# Design review: a minibinder against soybean pterocarpan synthase 1

The target is pterocarpan synthase 1 from soybean, Glycine max. Its site combines strands and loops, with exposed hydrophobic side chains bordered by polar ones.

Target sequence: TYYSSLTPTLLGFREEQFTHLHFFFHDVVTGPKPSMVFIAEPNGKAKDALPFGTVVAMDDPLTVGPEQDSKLVGKAQGIYTSISQEEMGLMMVMTMAFTDGDFNGSTISVLGRNMIMSEPVREMAIVGGTGAFRFARGYAQARFYSVDFTKGDAIVEYDVFVNHY

Starting binder, 85 residues in three helices: MSLEEKLEELGERLERIAEEIEKKFKKLMEDRNVDVKLLEEILELGKEFKEDFEEYKELAAKLGKKTPRYIFVFMVIDYVEKKLR

The two are predicted to dock like this:
């Protein structure tokens, strides 16, 4: 047979833990060192908005405070894509990889609809993780801390609520 | 007026319109109900912005200068256009 039953003890599970993570996510669109790049652009041109079907790859720093030089705690790595024809809305498909503290070397995986124009708080699912976050479930809440309206750079405040073992 | 001075003047005008759009959009998002008058005001500002931005892009290209993307400005304009449909 190609399968067998396991128990939490055989997997090394500890008692279920609930963790609140709080950090600032920096999407740097402009300047000499952007943290994102357009990888698919409808009609072959980068437009002034993010038209339906745009795909962006990102490697966005996560920091303790909102300041650019605040302590780095990880990176959000993945894609976001414009997926709504009626209003501007993004699908986020990303891993948050931590490089600081008790969760150094661990990741959480985020999949979620992010309606940045109409929703002040955007809730996205935690669909898994690695390291300390194996079998993790939970949700992330994103809210703009600041937006450079003309350049498009954004700082997003994240509250992540994750259960793990 | 030199082409570079004309570009700078256009850029300043774009920034002023962008600031006004931002101000009105923030007010729009504070209300539970959609304020049609505010949507129409943003729409008219958006038309002006698009026209000036096309001129800016043409002039910047002639001068070998980079063009700002104005991503959030255009996202707001698109949002308003769709709401008034």
């Amino acid at each position: 047979t190609y399968y067998s039953s396991l128990t939490p003890t055989l997997l090394g599970f500890r008692e279920e833990q609930f963790t609140h993570l709080h950090f600032f996510f920096h999407d740097v669109v402009t300047g000499p060192k952007p943290s994102m790049v357009f990888i698919a652009e409808p009609n072959g041109k980068a437009k002034d908005a993010l038209p339906f079907g745009t795909v962006v790859a990102m490697d966005d720093p996560l920091t303790v405070g909102p300041e650019q030089d605040s302590k780095l705690v990880g990176k959000a790595q993945g894609i976001y894509t414009s997926i709504s024809q009626e209003e501007m809305g993004l699908m986020m498909v990303m891993t948050m990889a931590f490089t600081d503290g008790d969760f150094n070397g661990s990741t959480i995986s985020v999949l979620g609809r992010n309606m940045i124009m109409s929703e002040p708080v955007r809730e996205m699912a935690i669909v898994g993780g690695t390291g300390a976050f194996r079998f993790a479930r939970g949700y992330a809440q994103a809210r703009f801390y600041s937006v450079d309206f003309t350049k498009g750079d954004a700082i997003v405040e994240y509250d992540v609520f994750v259960n793990h073992y | 007026m030199s082409l570079e001075e004309k570009l700078e003047e256009l850029g300043e005008r774009l920034e002023r319109i962008a600031e006004e759009i931002e101000k009105k959009f923030k007010k729009l998002m504070e209300d539970r109900n959609v304020d049609v008058k505010l949507l129409e005001e943003i729409l008219e500002l958006g038309k002006e912005f698009k026209e000036d931005f096309e001129e800016y892009k043409e002039l910047a290209a002639k001068l070998g200068k980079k063009t700002p993307r104005y991503i959030f400005v255009f996202m707001v304009i698109d949002y308003v256009e769709k709401k008034l449909r």

Every structure and outcome described here comes from a model's prediction, not from an experiment.

At the start, binder Ile21, Glu22, Phe72, Val73 and Val76 gather around target Phe149. Binder Met75 lies against target Leu50, Met88, Ile116 and Met117, while binder Phe53 and Phe74 meet the target loop around Asp48. Each mutant is made from the parent, meaning the best design so far.

## Helix 3 and its neighbours

Against the parent, the D78E mutant ties on predicted affinity and is not kept. Binder Asp78, on helix 3, has no steady target contact, and the longer glutamate only grazes target Ala49 and Met88. Neither offers its charge a partner.

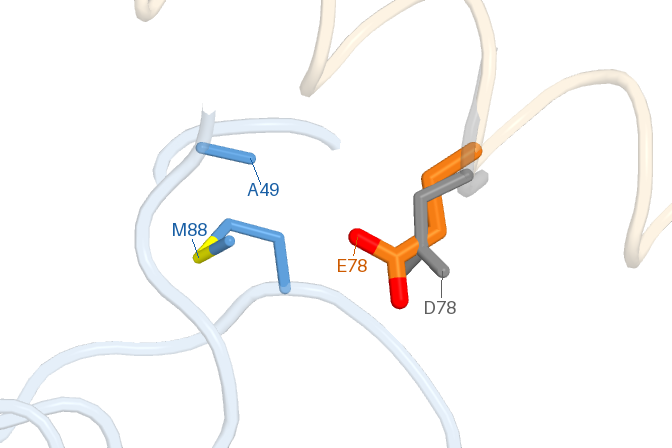
D78E near target Ala49 and Met88, with the old side chain gray, the new one orange and target residues blue. In every panel, a dashed line is a polar contact in that particular model; some don't hold up in repeat predictions, and the text doesn't count them.

E15Y+F72Q+V76W is flagged for a large predicted affinity loss. In the parent, Glu15 brushes target Thr150, Phe72 rests on target Val147, Phe149 and Gly152, and Val76 touches target Met117 and Phe149. The mutant cannot be placed reliably. Polar glutamine on a hydrophobic patch and crowding by tryptophan are both plausible causes.

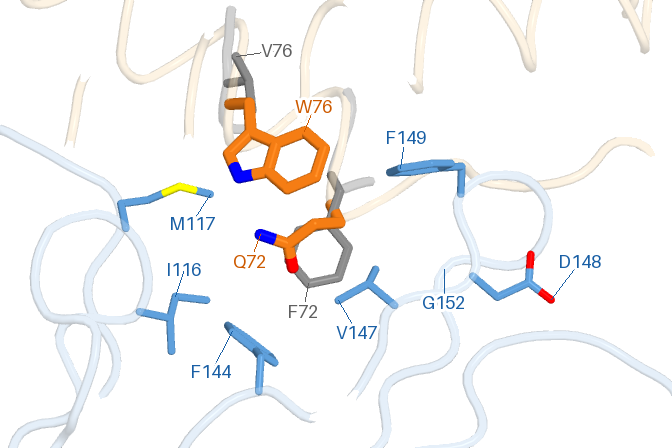
F72Q and V76W with target Met117, Val147, Phe149 and Gly152.

The predicted annotation for F74E is affinity-reducing. Binder Phe74 lies against target Asp48 and Ala49, and with glutamate there is no trustworthy docking. The mutation probably removes useful nonpolar surface while bringing a negative charge near that aspartate.

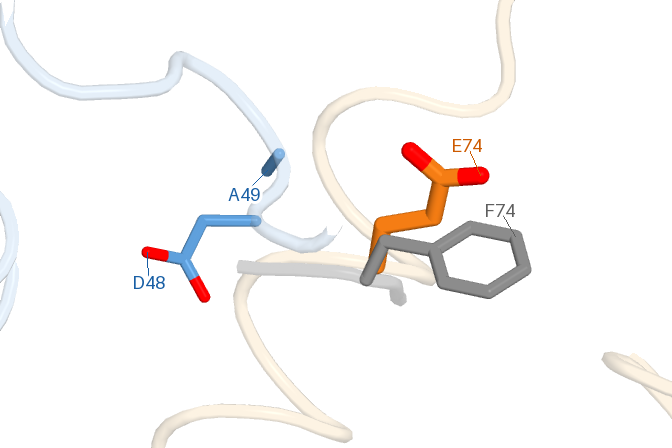
F74E with target Asp48 and Ala49.

As I read the prediction, K27N+P68K+Y70F+I71R is a loss for binding. The parent's Lys27 and Pro68 make no steady contact, its Tyr70 rests on target Thr150, and its Ile71 skims a patch including target Val29, Phe38 and Leu50. The mutant's placement is uncertain. Arginine may suit that greasy patch poorly, but no mutation is isolated.

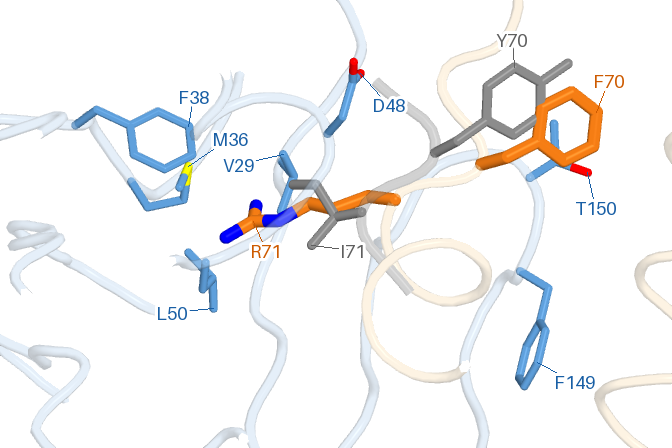
I71R and Y70F with target Val29, Phe38, Leu50 and Thr150.

V76A comes out level with the parent on predicted affinity, so valine stays. Alanine gives up target Met117 but still reaches target Phe149. Elsewhere, binder Phe25 replaces Ile21 against that ring, and such small exchanges may offset the lost bulk.

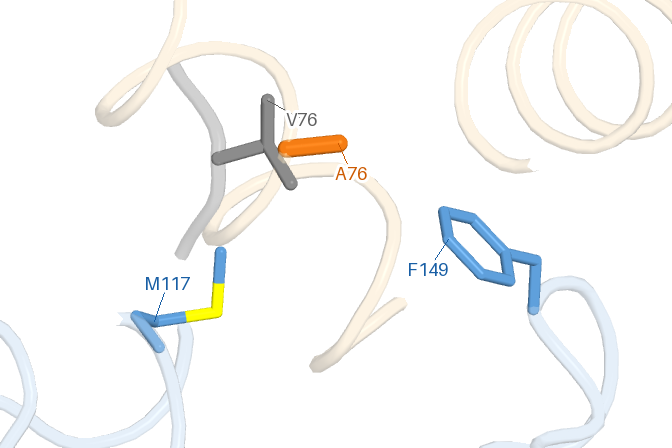
V76A with target Met117 and Phe149.

I71L is flagged as making little difference to predicted affinity and is set aside. Leucine settles against target Phe38 and Leu50, which isoleucine only skims, but binder Ile21 and Phe53 lose contacts. Closer local packing need not improve the whole interface.

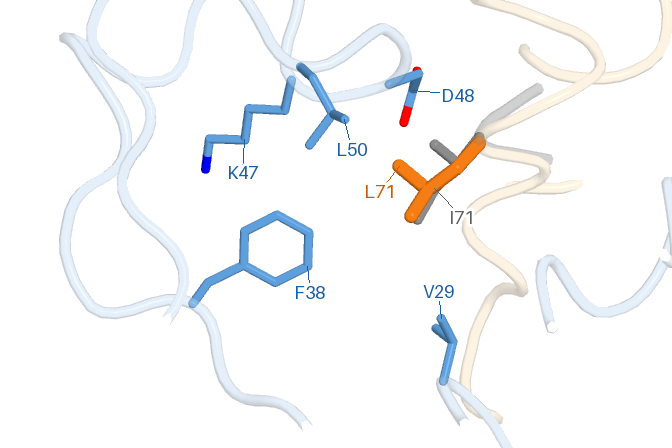
I71L with target Val29, Phe38 and Leu50.

## Around target Phe149 and Thr150

I21L+E22W+F72Y is annotated as reducing predicted affinity. Binder Trp22 extends beyond target Phe149 to Phe144 and Val147, and binder Tyr72 adds target Phe144 and Ala154. However, binder positions 21 and 76 lose target Phe149. The larger rings may displace their neighbours, though their separate effects are unknown.

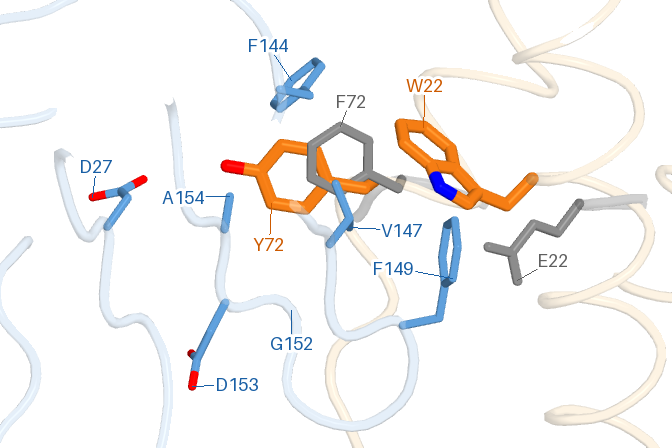
F72Y and E22W with target Phe144, Val147, Phe149 and Ala154.

To my eye, E22Q+Y70F+I77V is a predicted gain for binding, and it becomes the parent. Binder Gln22 stays on target Phe149, binder Phe70 stays on target Thr150, and binder position 77 still has no steady contact. With these partners unchanged, shedding a charge and a hydroxyl may make the surface cheaper to bury.

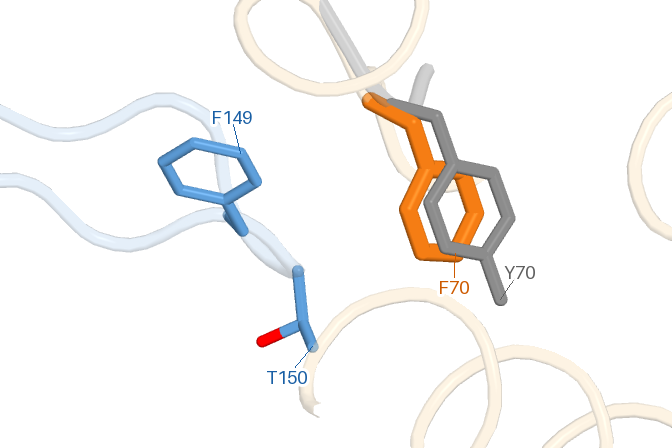
Y70F with target Phe149 and Thr150.

Against this parent, the F70Y reversion loses on predicted affinity. Either ring contacts target Thr150, although with tyrosine binder Glu15 loses that threonine and binder Pro68 gains it. This isolates a benefit of Phe70, perhaps because a hydroxyl is costly to strip of water here.

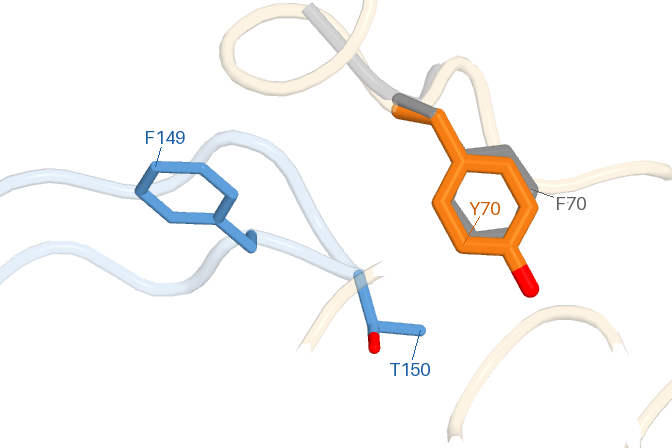
F70Y with target Phe149 and Thr150.

V73A earns a flag for a slight predicted affinity gain and is carried forward. Valine sits against target Phe149, whereas alanine hardly reaches it. The binder shifts, bringing its Ala18 onto target Phe149 and its Glu19 onto target Thr150. The smaller side chain seems to let helix 1 approach.

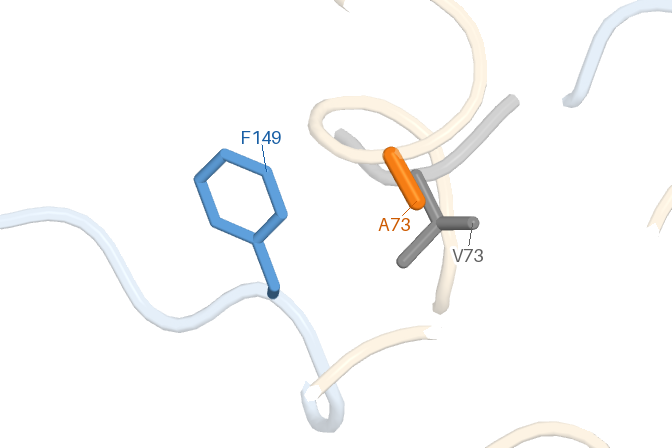
V73A with target Phe149.

## The target's methionine patch and Asp48 loop

The computed annotation for M75I is affinity-neutral, and methionine stays. Isoleucine keeps target Met88 and Met117 but loses Ile116, while binder Lys57 moves its hydrogen bond from the backbone of target Asp48 to that of Lys47. The patch appears to accept either hydrophobic shape.

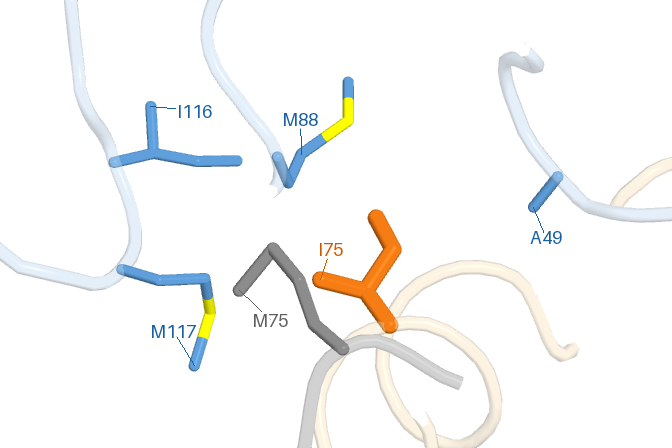
M75I with target Met88, Ile116 and Met117.

I read D78E on the current parent as a predicted loss for binding. Where aspartate has no steady contact, glutamate brushes target Ala49. The binder shifts, losing its Ala18 and Glu19 contacts and placing its Glu54 near the like-charged target Asp48. That rearrangement may explain why a previously neutral mutation now carries a cost.

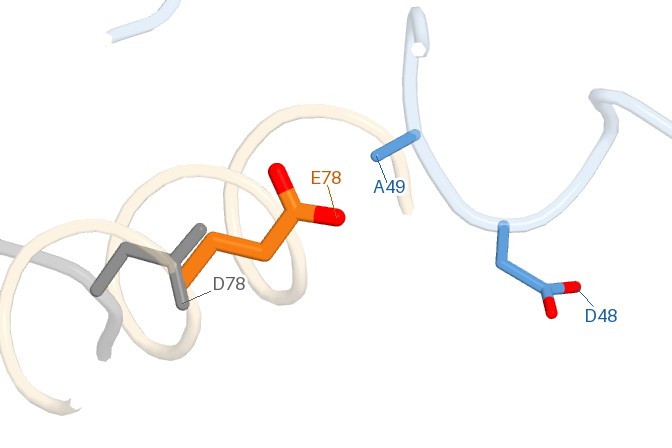
D78E with target Asp48 and Ala49.

The I21M+M75A+D78E+K83A mutant trails the parent on predicted affinity. Binder position 21 leaves target Phe149, while binder Ala75 keeps target Met88 and Met117 but loses Ile116. Binder Glu78 only grazes the target, and position 83 stays out of contact. The binder again shifts and loses its Ala18 and Glu19 contacts, so D78E could account for part of the result.

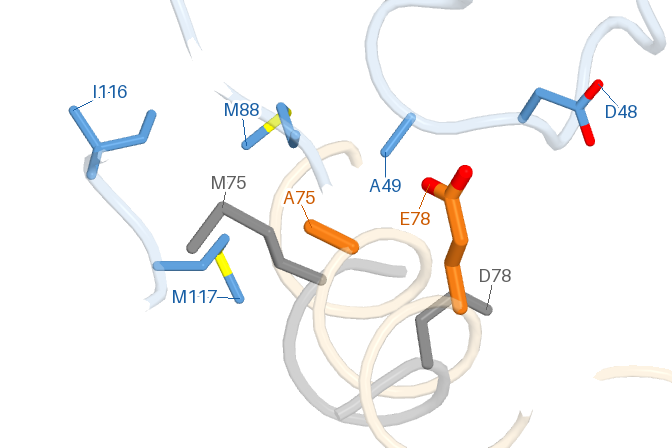
M75A and D78E with target Ala49, Met88, Ile116 and Met117.

K50R+F53Y+F74L+V76A is flagged for a predicted affinity gain and becomes the parent. Binder position 50, previously uninvolved, now hydrogen-bonds to the backbone of target Lys47. Binder position 74 moves from target Lys47 and Asp48 to Ala49, which binder position 53 vacates. Binder Ala76 keeps target Phe149, whose backbone gains a hydrogen bond from binder Gln22. The new bonds may help, but the credit belongs to the set.

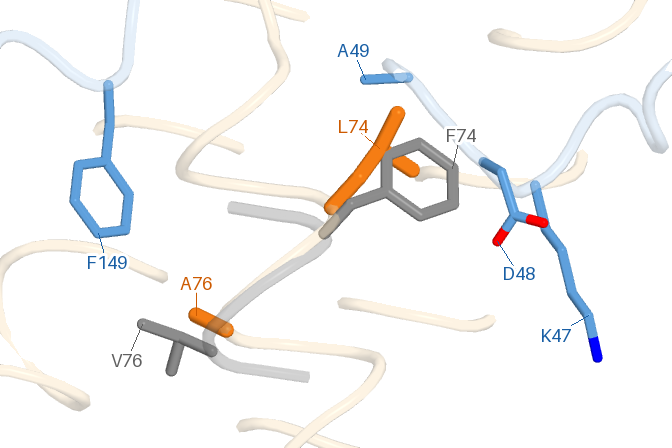
F74L and V76A with target Lys47, Asp48, Ala49 and Phe149.

## The hydrophobic centre and its rim

E15N+E19T+F72H+A73Y is annotated as sharply reducing predicted affinity. The parent's Glu15 and Glu19 touch target Thr150, and its Phe72 nests among target Phe144, Val147, Phe149, Gly152 and Ala154. No dependable complex emerges for the mutant. Histidine may be too polar there, and tyrosine too large where binder Ala73 just reaches target Phe149.

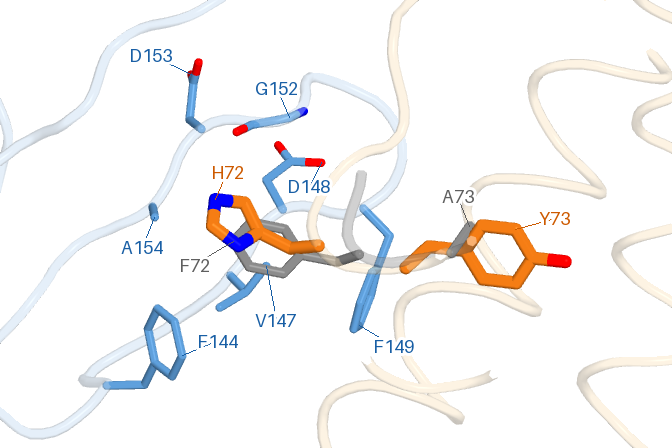
F72H and A73Y with target Phe144, Val147, Phe149 and Ala154.

The way I see it, K82Y is a non-event for predicted binding, and it is not kept. Binder Lys82 hydrogen-bonds to the backbone of target Glu86, whereas tyrosine lies along target Glu86 and Glu87. Even a new salt bridge from binder Arg50 to target Asp48 brings no clear benefit, possibly because water competes for such contacts.

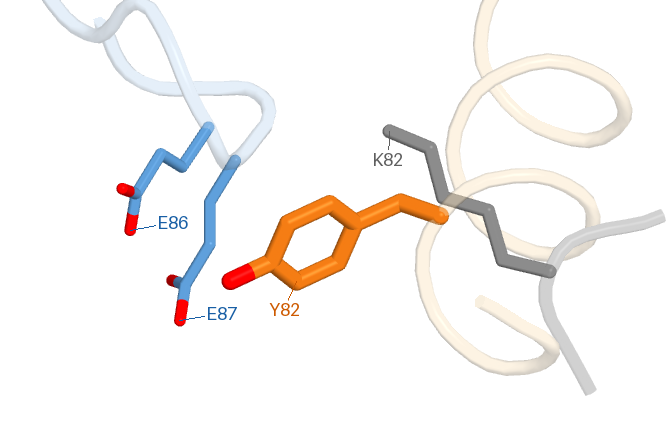
K82Y with target Glu86 and Glu87.

Against the current parent, F70Y loses heavily on predicted affinity. The ring still meets target Thr150, but binder Ala18 and Glu19 lose their contacts, and binder Gln22 loses its hydrogen bond to target Phe149. A new salt bridge from binder Arg69 to target Glu41 does not compensate. As before, the hydroxyl seems to disturb the seating of helix 1.

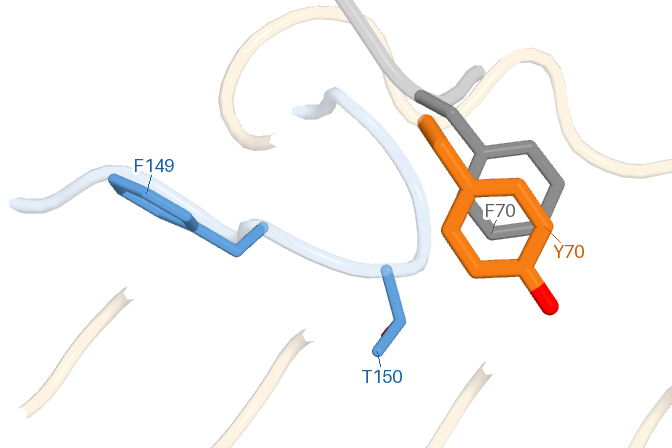
F70Y with target Phe149 and Thr150.

Q22L draws a flag for a large predicted affinity loss. Binder Gln22 lies against target Phe149 and hydrogen-bonds to the backbone of target Val147 and Phe149. Leucine's side chain cannot make those bonds, and the mutant has no reliable placement. Earlier designs dock without them, so leucine's branched shape may also matter.

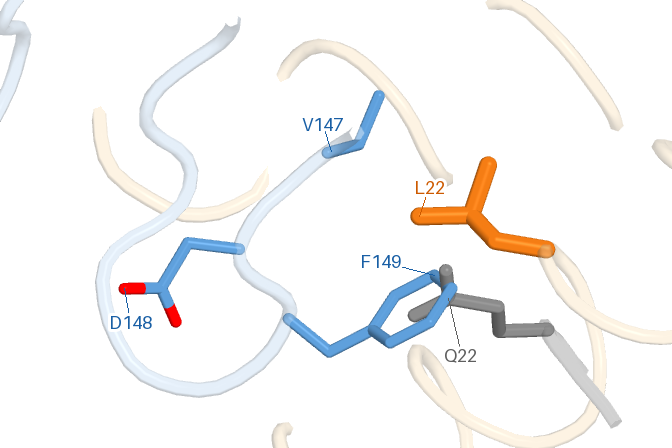
Q22L with target Val147, Asp148 and Phe149.

The predicted annotation for P68R is affinity-enhancing, and the mutation is kept. Binder Pro68, in the loop before helix 3, touches target Val29, Met36 and Phe38. Arginine retains these and adds target Ala49 and Leu50. It also forms a salt bridge with target Asp27 and hydrogen bonds to target Tyr80 and the Gly152 backbone. Its long stem and charged tip appear to match this mixed surface, outweighing the hydrogen bonds lost by binder Gln22 and Arg50. Lysine here belonged to a losing combination, which cannot tell us whether charge alone suffices.

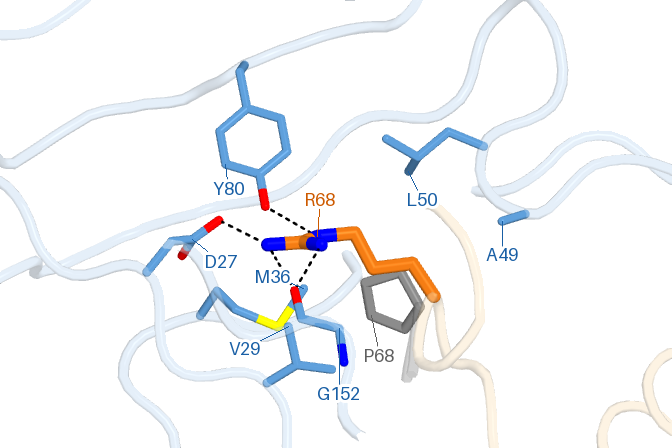
P68R with target Asp27, Val29, Met36, Tyr80 and Gly152.

## The whole interface

The best design carries E22Q+K50R+F53Y+P68R+Y70F+V73A+F74L+V76A+I77V. It is predicted to bind far better than the start, with a confidently modelled interface.

Final binder: MSLEEKLEELGERLERIAEEIQKKFKKLMEDRNVDVKLLEEILELGKEFREDYEEYKELAAKLGKKTRRFIFALMAVDYVEKKLR

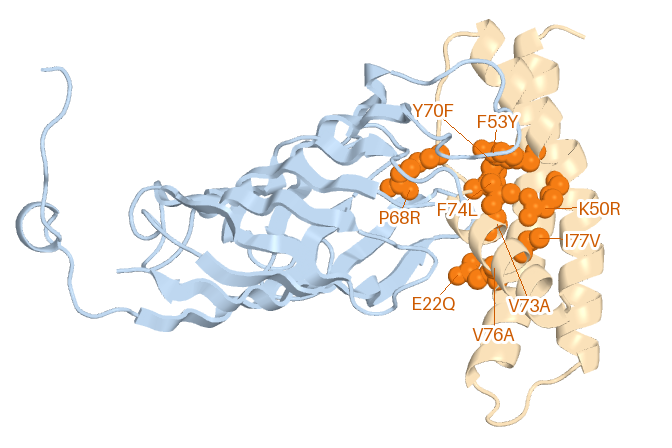
The final complex, with the target pale blue, the binder pale orange and side chains that differ from the start as orange spheres.

The predictions favor a binder that closes around target Phe149 and Thr150, using phenylalanine at binder position 70, glutamine at 22 and, by a slight margin, alanine at 73. They also favor keeping binder Phe72 on the hydrophobic patch around target Val147, although its replacements come only in combinations. Arginine is preferred at binder position 68, where it spans nonpolar surface and reaches target Asp27 and Tyr80. Binder positions 71, 75 and 76 tolerate modest hydrophobic swaps.

The predictions disfavor binder Tyr70, Leu22 and Glu74, as well as combinations that make position 72 more polar while adding bulk nearby. Binder Glu78 is neutral at best. Added contacts alone are a poor guide to predicted affinity, especially when they come with helix 1 losing its hold on target Phe149 and Thr150.